The target was a bacterial mannosyltransferase.

Target sequence: MSEIFVDIRPMQLLDRKQRGIGKYTQLLLRELKAGNPKLNFFSLPIKFENVIEKYSPDNRIHLFIRKLQFLMWLASNSLINMIVPQGVLFHSVDQLFIPKTDRFKRIVTVHDLIPTVYPKEYLNNLNPYFRRTYLESIKQLPKVEHIIAVSNYTKKDIIKYFSIDENKISVIYEAADPIYRVHRPHHCLENLKNKFMLSEDFILFVGGIDPRKNLKTVVEVFSEISKENRNLNLVITGSDIMVDEDPSKRKIDKLIKKYKLKEKILPLGFIDTNDLACLYNRAKMLIYPSNYEGFGLPVLEAMACGCPVISSNRTSIPEIAGNGAIFIDPDNIEEIKIAVKRLLNDKLLSNSLRKRGLSRAKLFSWKKTRRETFQVYKRFL

Starting binder: GDDDEEEEELLEMARPFVLKAFRAFKKLGWVRKNYEDLVEEFREKDEDQDEDFTNMLEEAVEIVVNE

Folding the sequences together gives this model.
Amino acid sequence: MSEIFVDIRPMQLLDRKQRGIGKYTQLLLRELKAGNPKLNFFSLPIKFENVIEKYSPDNRIHLFIRKLQFLMWLASNSLINMIVPQGVLFHSVDQLFIPKTDRFKRIVTVHDLIPTVYPKEYLNNLNPYFRRTYLESIKQLPKVEHIIAVSNYTKKDIIKYFSIDENKISVIYEAADPIYRVHRPHHCLENLKNKFMLSEDFILFVGGIDPRKNLKTVVEVFSEISKENRNLNLVITGSDIMVDEDPSKRKIDKLIKKYKLKEKILPLGFIDTNDLACLYNRAKMLIYPSNYEGFGLPVLEAMACGCPVISSNRTSIPEIAGNGAIFIDPDNIEEIKIAVKRLLNDKLLSNSLRKRGLSRAKLFSWKKTRRETFQVYKRFL
Amino acid sequence: GDDDEEEEELLEMARPFVLKAFRAFKKLGWVRKNYEDLVEEFREKDEDQDEDFTNMLEEAVEIVVNE
């Protein structure tokens, strides 16, 4: 009897920096359980979230946490050999934790190859243990039985960087959490006002201070937009926006001071899913000028909430957004300014994007993701 | 010195988490050999060759195996 094991370790080990992958795992798991009650799950008996939270952020503490993560990665090989029977199908839902073994068939979901594509920015500067963990895991990628790529763009990157036969790769899209939908305007207005004192119109940016997400560009664009829109705010989400010692944070603070935008820019830090859904429901637009995405979940989430989107024309974003977004070149500040002004001043365009985004978002569902994932499983049972 | 005190503090911060993990592995069926193999693999692959961390791991093995 063939068994299926799904690796749920990403929900346990990488939750602060990989919230998207943790959420992917949770939502996929929910649908997989509904469709096949005989699934087995591989998990570690401890959550590293509690480890990180218990100790203050110190470079030396981060060294020991990275050593603990490296130790746990090494232990995973032994735990897998102990718990996972020979000859089963094992699904790694994240490229970081592909087991090194030939005892069973391996399928992996690849969300992105950012550290491979941008090693200077996202691999070489990692602590050595995270870097080794990534490199050891990704070395297994050519050796697995099958790969699930979350987008056609991610599939192209897998082929480009690993020379893997295209017939070993299935493209299976993610979906948004069902909480991302049109909600009653009164509910979201009250929630945002009470929790964040946010009662004015706003443009939304999701992505914190990650240089790839281009917050600096958004602040520069907003500096001009705000001159003509005195009651318009810029709302920024991402837990890292609250880290004052980060050099990227200091650069952003300098720009905000230079343009005298402190009263108009609202950094909200970490936002739970319910509050983010309300932000999408009430925002005049999401602005998302990311340089690189494996999927681009914020674009899909915004569209599902009826939020107009101005987004990058790069990587996976166009294939996800379809006709539901205005595309811009993230390196062209003037193009972005023009697009933002158009959307603010043209109610017909805004309503059209709302309708197209809602329609586009309906093409994505976790039921579809589950169904396509099961088709991959069936090939190897 | 001050460096020695900082290093000792970091080891004391890490020790509870290692013990918690090793106790969980014991409940999953790990015996002494599993722990010893893990520590040996860690030592071989640790590019820093951090003897203090490795010694802490060996101490944790003795504690958990003998509980």

All structures were computed, and every binding outcome is a prediction from them, not a measurement.

## Candidate 1: L10→F, G29→L

With L10→F and G29→L, the binder's predicted association with the target deteriorated sharply. L10, in helix 1, had rested against target R60, I61 and F64, while G29, in a loop, had only grazed target M82. The candidate could not be placed reliably, so neither mutation could be singled out. The starting design was kept.

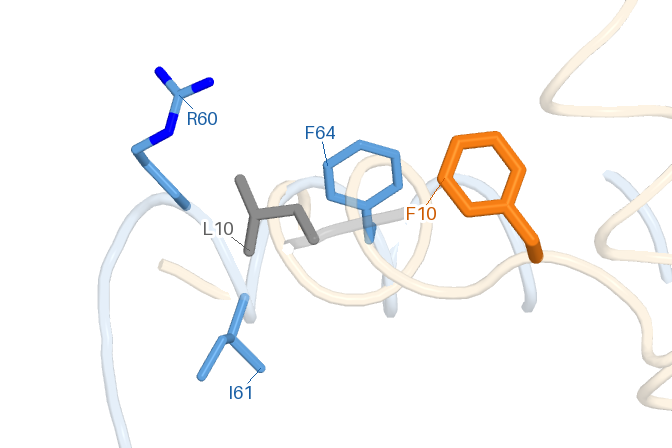
L10→F overlaid on the earlier pose, with the old side chain gray, the new one orange, and target R60, I61 and F64 blue. In every panel, a dashed line is a polar contact in that particular model; some don't hold up in repeat predictions, and the text doesn't count them.

## Candidate 2: L11→Y, F25→A

L11→Y and F25→A gave a binder predicted to be on par with the start. Both lay in helix 1. Y11 kept the contact with target F64, whereas A25 reached only target L79, giving up P45, M72 and A75. The ring at 25 seemed dispensable, unless Y11 compensated. Neither mutation was retained.

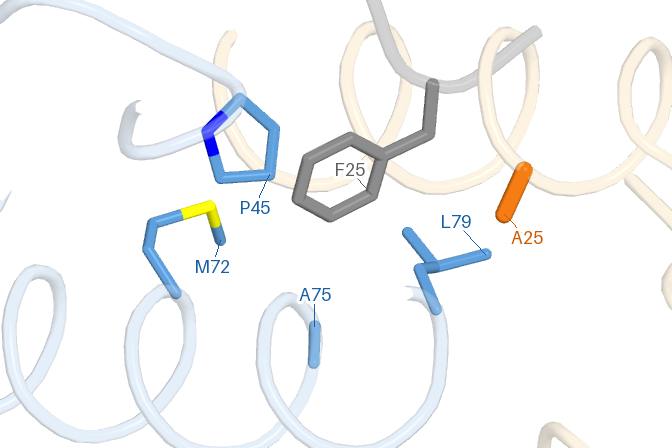
F25→A beside target P45, M72, A75 and L79.

## Candidate 3: A21→V, D50→Y

The candidate with A21→V and D50→Y was modelled as strongly affinity-lowering and was dropped. In helix 1, position 21 traded target I46 and M72 for A75. Loop residue D50 had formed a salt bridge with target K67, whereas the uncharged tyrosine lay against target R60 and L63. The binder moved, losing its M13 and F17 contacts with target Y55 and V51. Crowding at 21 or the lost charge could have been responsible.

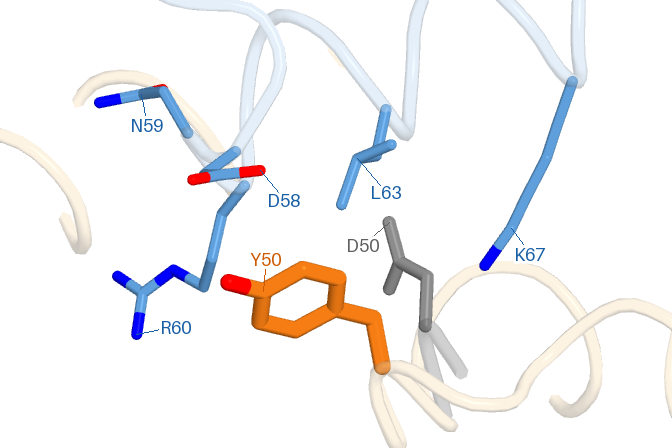
D50→Y with target D58, N59, R60, L63 and K67, the old binder overlaid on the new pose.

## Candidate 4: F22→Y

After F22→Y, the starting design remained by far the better predicted binder. F22, in helix 1, had only brushed target L71, and the candidate had no dependable placement. The added hydroxyl may have been unwelcome in nonpolar surroundings, but the contacts did not establish this.

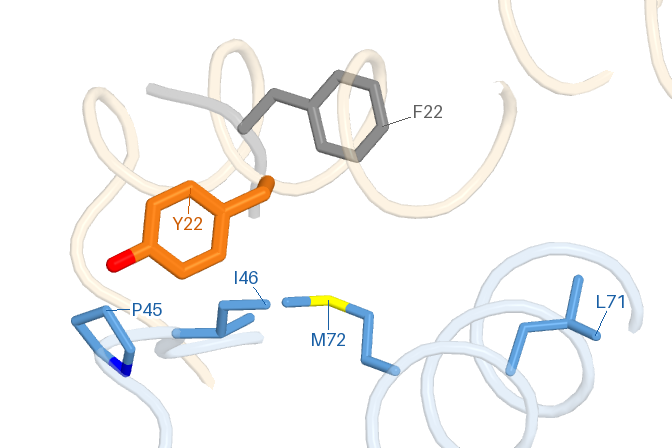
F22→Y near target P45, I46, L71 and M72.

## Candidate 5: K20→I

With K20→I, the modelled association weakened greatly, and the mutation was discarded. The long helix 1 lysine had leaned on target I46, while the shorter, branched isoleucine found no lasting partner. Binder M13, F25 and W30 lost contact with target Y55, P45 and S78, respectively. This wider loosening apparently outweighed a new salt bridge from binder D46 to target K67.

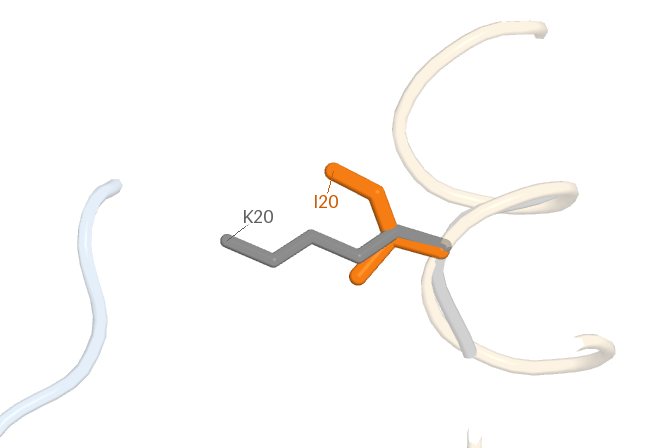
K20→I, the old binder overlaid on the new pose, with no target residue near enough to draw.

## Candidate 6: E7→Y, V31→T

E7→Y and V31→T gave a better predicted binder, which became the best design so far. In helix 1, E7 had hardly reached target R60, whereas Y7 settled against target F64, a natural partner for an aromatic ring. Loop position 31 had no stable contact before or after. Binder E47 gained target P128, while A21 and L28 lost target I46 and I83. The new ring may have helped, but neither mutation was tested alone.

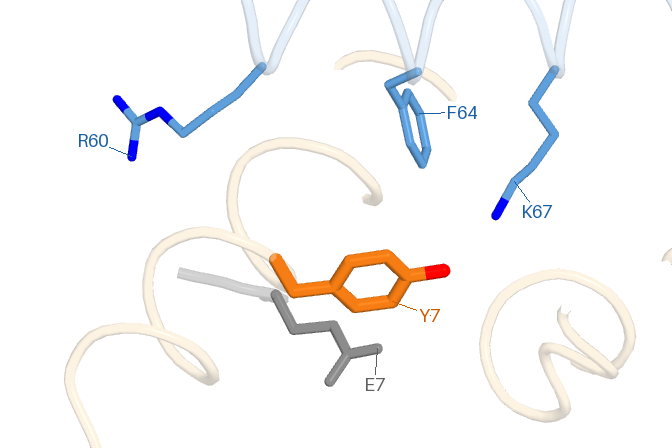
E7→Y beside target R60, F64 and K67.

## Candidate 7: F17→Y, F25→D

The pair F17→Y and F25→D was predicted to lower affinity severely and was rejected. From helix 1, F17 had contacted target I46, F48, V51 and M72, and F25 had covered target P45, M72, A75 and L79. No trustworthy complex emerged. Burying a hydroxyl or a charge against this nonpolar surface was plausibly costly.

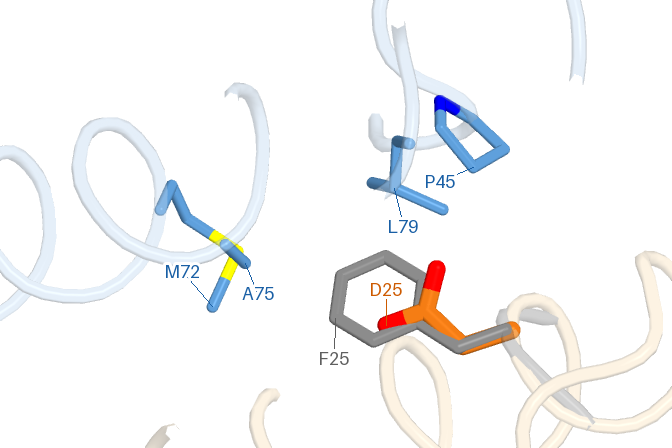
F25→D overlaid on the earlier pose, with target P45, M72, A75 and L79.

## Candidate 8: D37→E, K45→L

With D37→E and K45→L in place, the best design so far was matched in predicted binding, and it was kept. In helix 2, position 37 made no persistent contact either way. L45 preserved the lysine's packing against target F70 and R132 but lost its salt bridge to target E136, suggesting that the bridge mattered little.

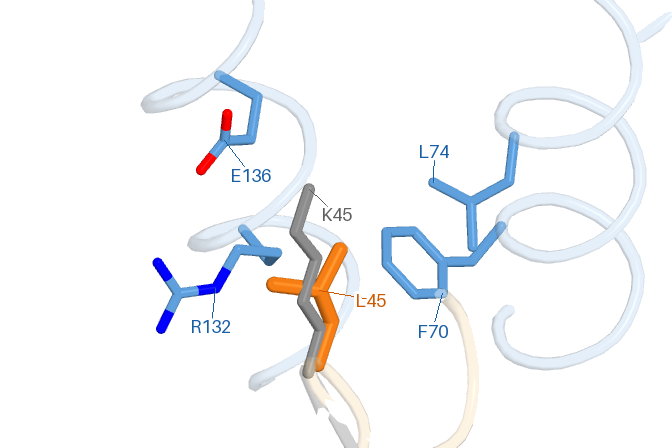
K45→L beside target F70, L74, R132 and E136.

## Candidate 9: F17→H, F42→Y

With F17→H and F42→Y, the computed association deteriorated, so neither was adopted. H17 kept target I46 and F48 but lost V51 and M72. In helix 2, Y42 kept target F70, L71 and L74 but lost K67 and Y129. Both mutations added polarity at largely hydrophobic sites, and either could have caused the decline.

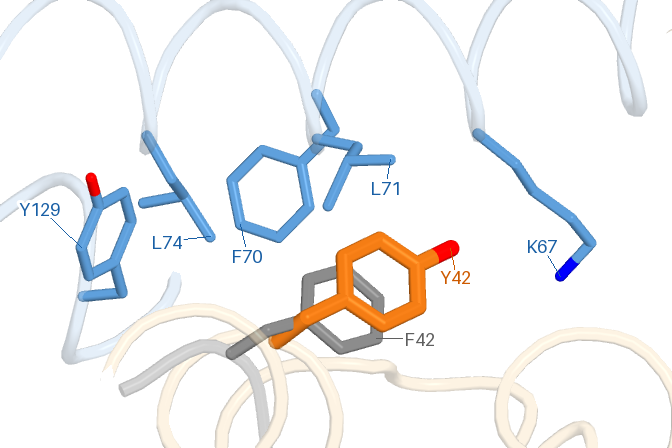
F42→Y among target K67, F70, L71, L74 and Y129.

## Candidate 10: Y7→L, K45→L

Y7→L and K45→L gave a binder expected to equal the best design so far, which stayed in place. L7 lost target F64 and only skimmed R60. L45 again held target F70 and R132 without the E136 bridge, while binder E47 gained a salt bridge to target R132. Tyrosine at 7 did not appear essential here.

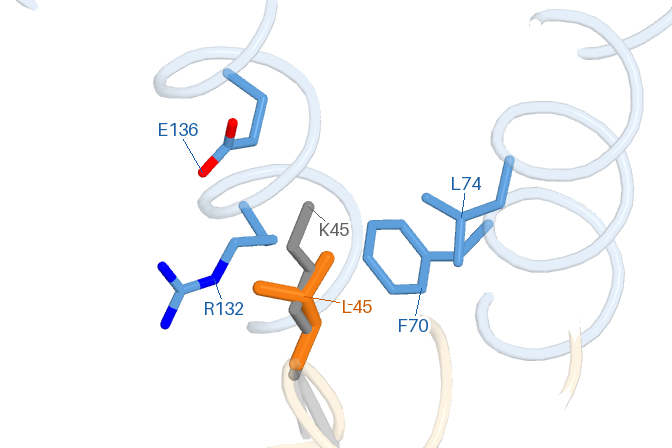
K45→L with target F70, L74, R132 and E136.

## Candidate 11: Y7→F, F17→I

The candidate with Y7→F and F17→I was modelled as affinity-lowering and was set aside. F7 retained target F64 and added R60. I17, like H17, kept target I46 and F48 but missed V51 and M72. This recurring loss suggested that position 17 needed reach as well as hydrophobicity, although it was never mutated alone.

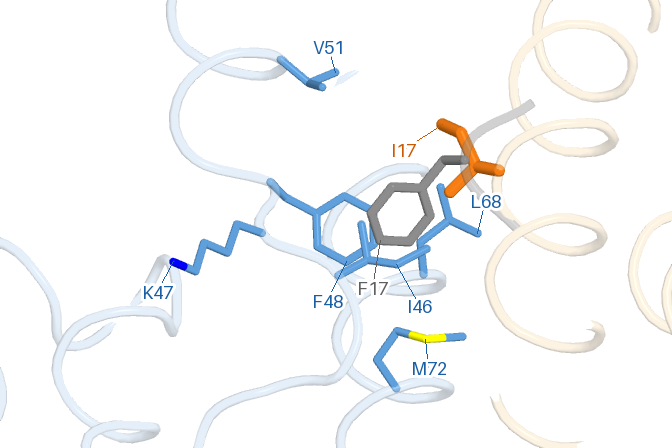
F17→I near target I46, K47, F48, V51, L68 and M72.

## Candidate 12: I63→E

Once I63→E was made, the best design so far was outperformed in predicted binding. Neither residue at this helix 3 position engaged the target steadily, so contacts did not explain the gain. Glutamate may simply have suited a solvent-facing site. It was carried forward with Y7 and T31.

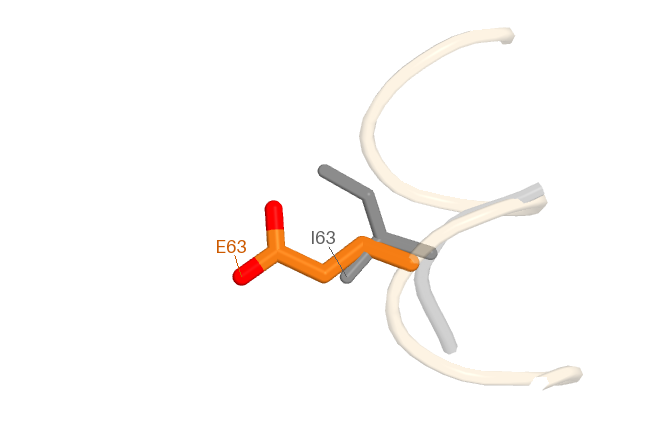
I63→E, with no target residue close enough to show.

## Candidate 13: A14→F, A21→L

With A14→F and A21→L, the predicted association worsened greatly, and both helix 1 alanines were kept. F14 added target I61 to F64 and L68, and L21 added target I46 to M72. However, binder F17, F25 and F53 lost target I46, M72 and L68, respectively. The larger side chains may have propped apart closely fitting surfaces.

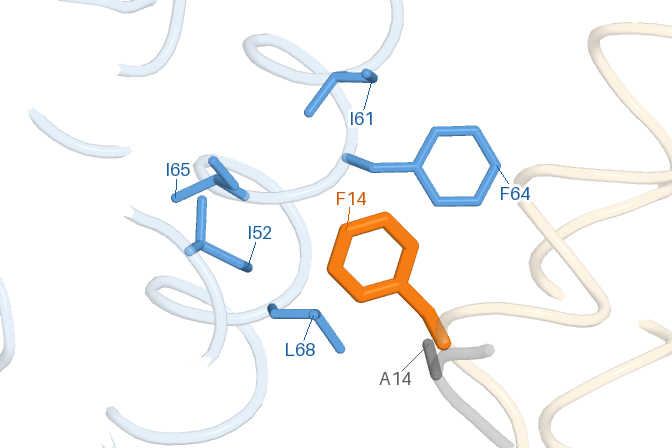
A14→F among target I52, I61, F64, I65 and L68.

## Candidate 14: F53→D

F53→D gave a far poorer predicted binder than the best design so far and was discarded. From helix 3, F53 had lain against target F64, K67 and L68, while aspartate reached only F64. The binder repositioned, with Y7 and L10 leaving target F64. A short, charged side chain probably could not replace the ring on this hydrophobic patch.

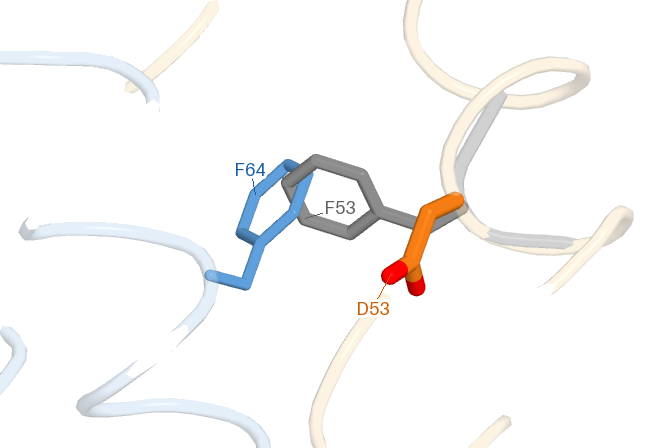
F53→D beside target F64, the old binder overlaid on the new pose.

## Candidate 15: F42→V, D48→I

The pair F42→V and D48→I was computed to be strongly affinity-lowering and was not retained. F42 had spanned target K67, F70, L71, L74 and Y129, and loop residue D48 had hydrogen-bonded to target Y129. The new binding arrangement was too uncertain to interpret. Losing the large ring was a plausible cause, though isoleucine in the acidic loop could have contributed.

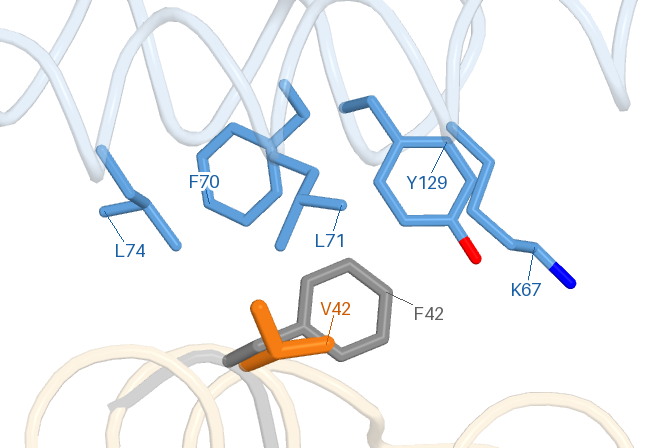
F42→V overlaid on the earlier pose, with target K67, F70, L71, L74 and Y129.

## Candidate 16: Y7→V, D48→S

After Y7→V and D48→S, the best design so far was matched in modelled binding and stayed unchanged. V7 lost the tyrosine's contact with target F64 and its hydrogen bond to target K67. S48 lost the hydrogen bond to target Y129, only grazing that residue and K67. These interactions therefore seemed expendable.

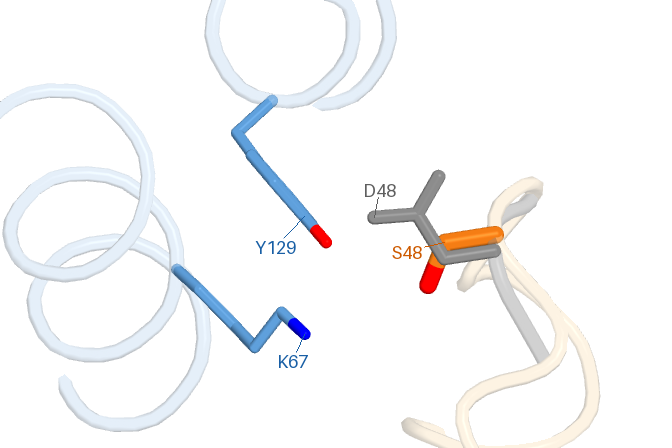
D48→S beside target K67 and Y129.

## Final design

Candidate 12, carrying E7→Y, V31→T and I63→E, was the best overall. It was predicted to bind far better than the start, with a confidently modelled interface.

Final binder: GDDDEEYEELLEMARPFVLKAFRAFKKLGWTRKNYEDLVEEFREKDEDQDEDFTNMLEEAVEEVVNE

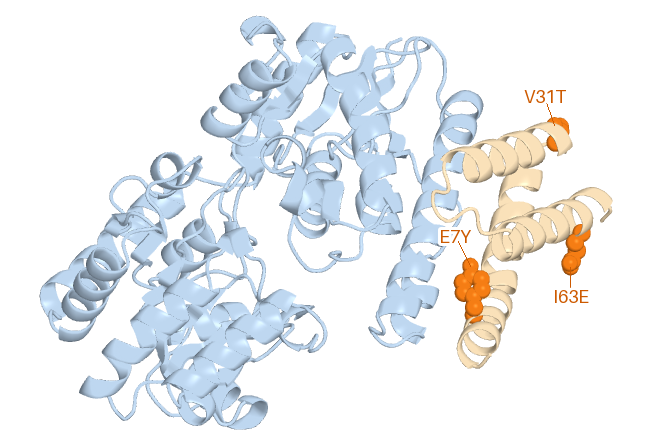
The final complex, with the target pale blue, the binder pale orange and the side chains that differ from the start as orange spheres.

## What the predictions favored

The predictions favored a close hydrophobic fit along the target's helical surface from F64 to L79. The clearest anchor was binder F53, against target F64, K67 and L68. Paired mutations also supported phenylalanine at binder 42, against target F70, L71 and L74, and at 17, reaching target V51 and M72. They pointed to small residues at 14 and 21, and more tentatively to keeping L10, G29 and the D50 bridge to target K67. Single mutations favored retaining binder K20 and F22. Binder W30, L38 and L57 extended the nonpolar face but went untested.

Binder positions 7, 45 and 48 tolerated substitutions that removed polar contacts, and glutamate was favored over isoleucine at 63, outside the interface. The predictions argued against extra bulk at the binder's closely packed alanines, smaller side chains at 17, 42 or 53, and added polarity or charge at its interface phenylalanines.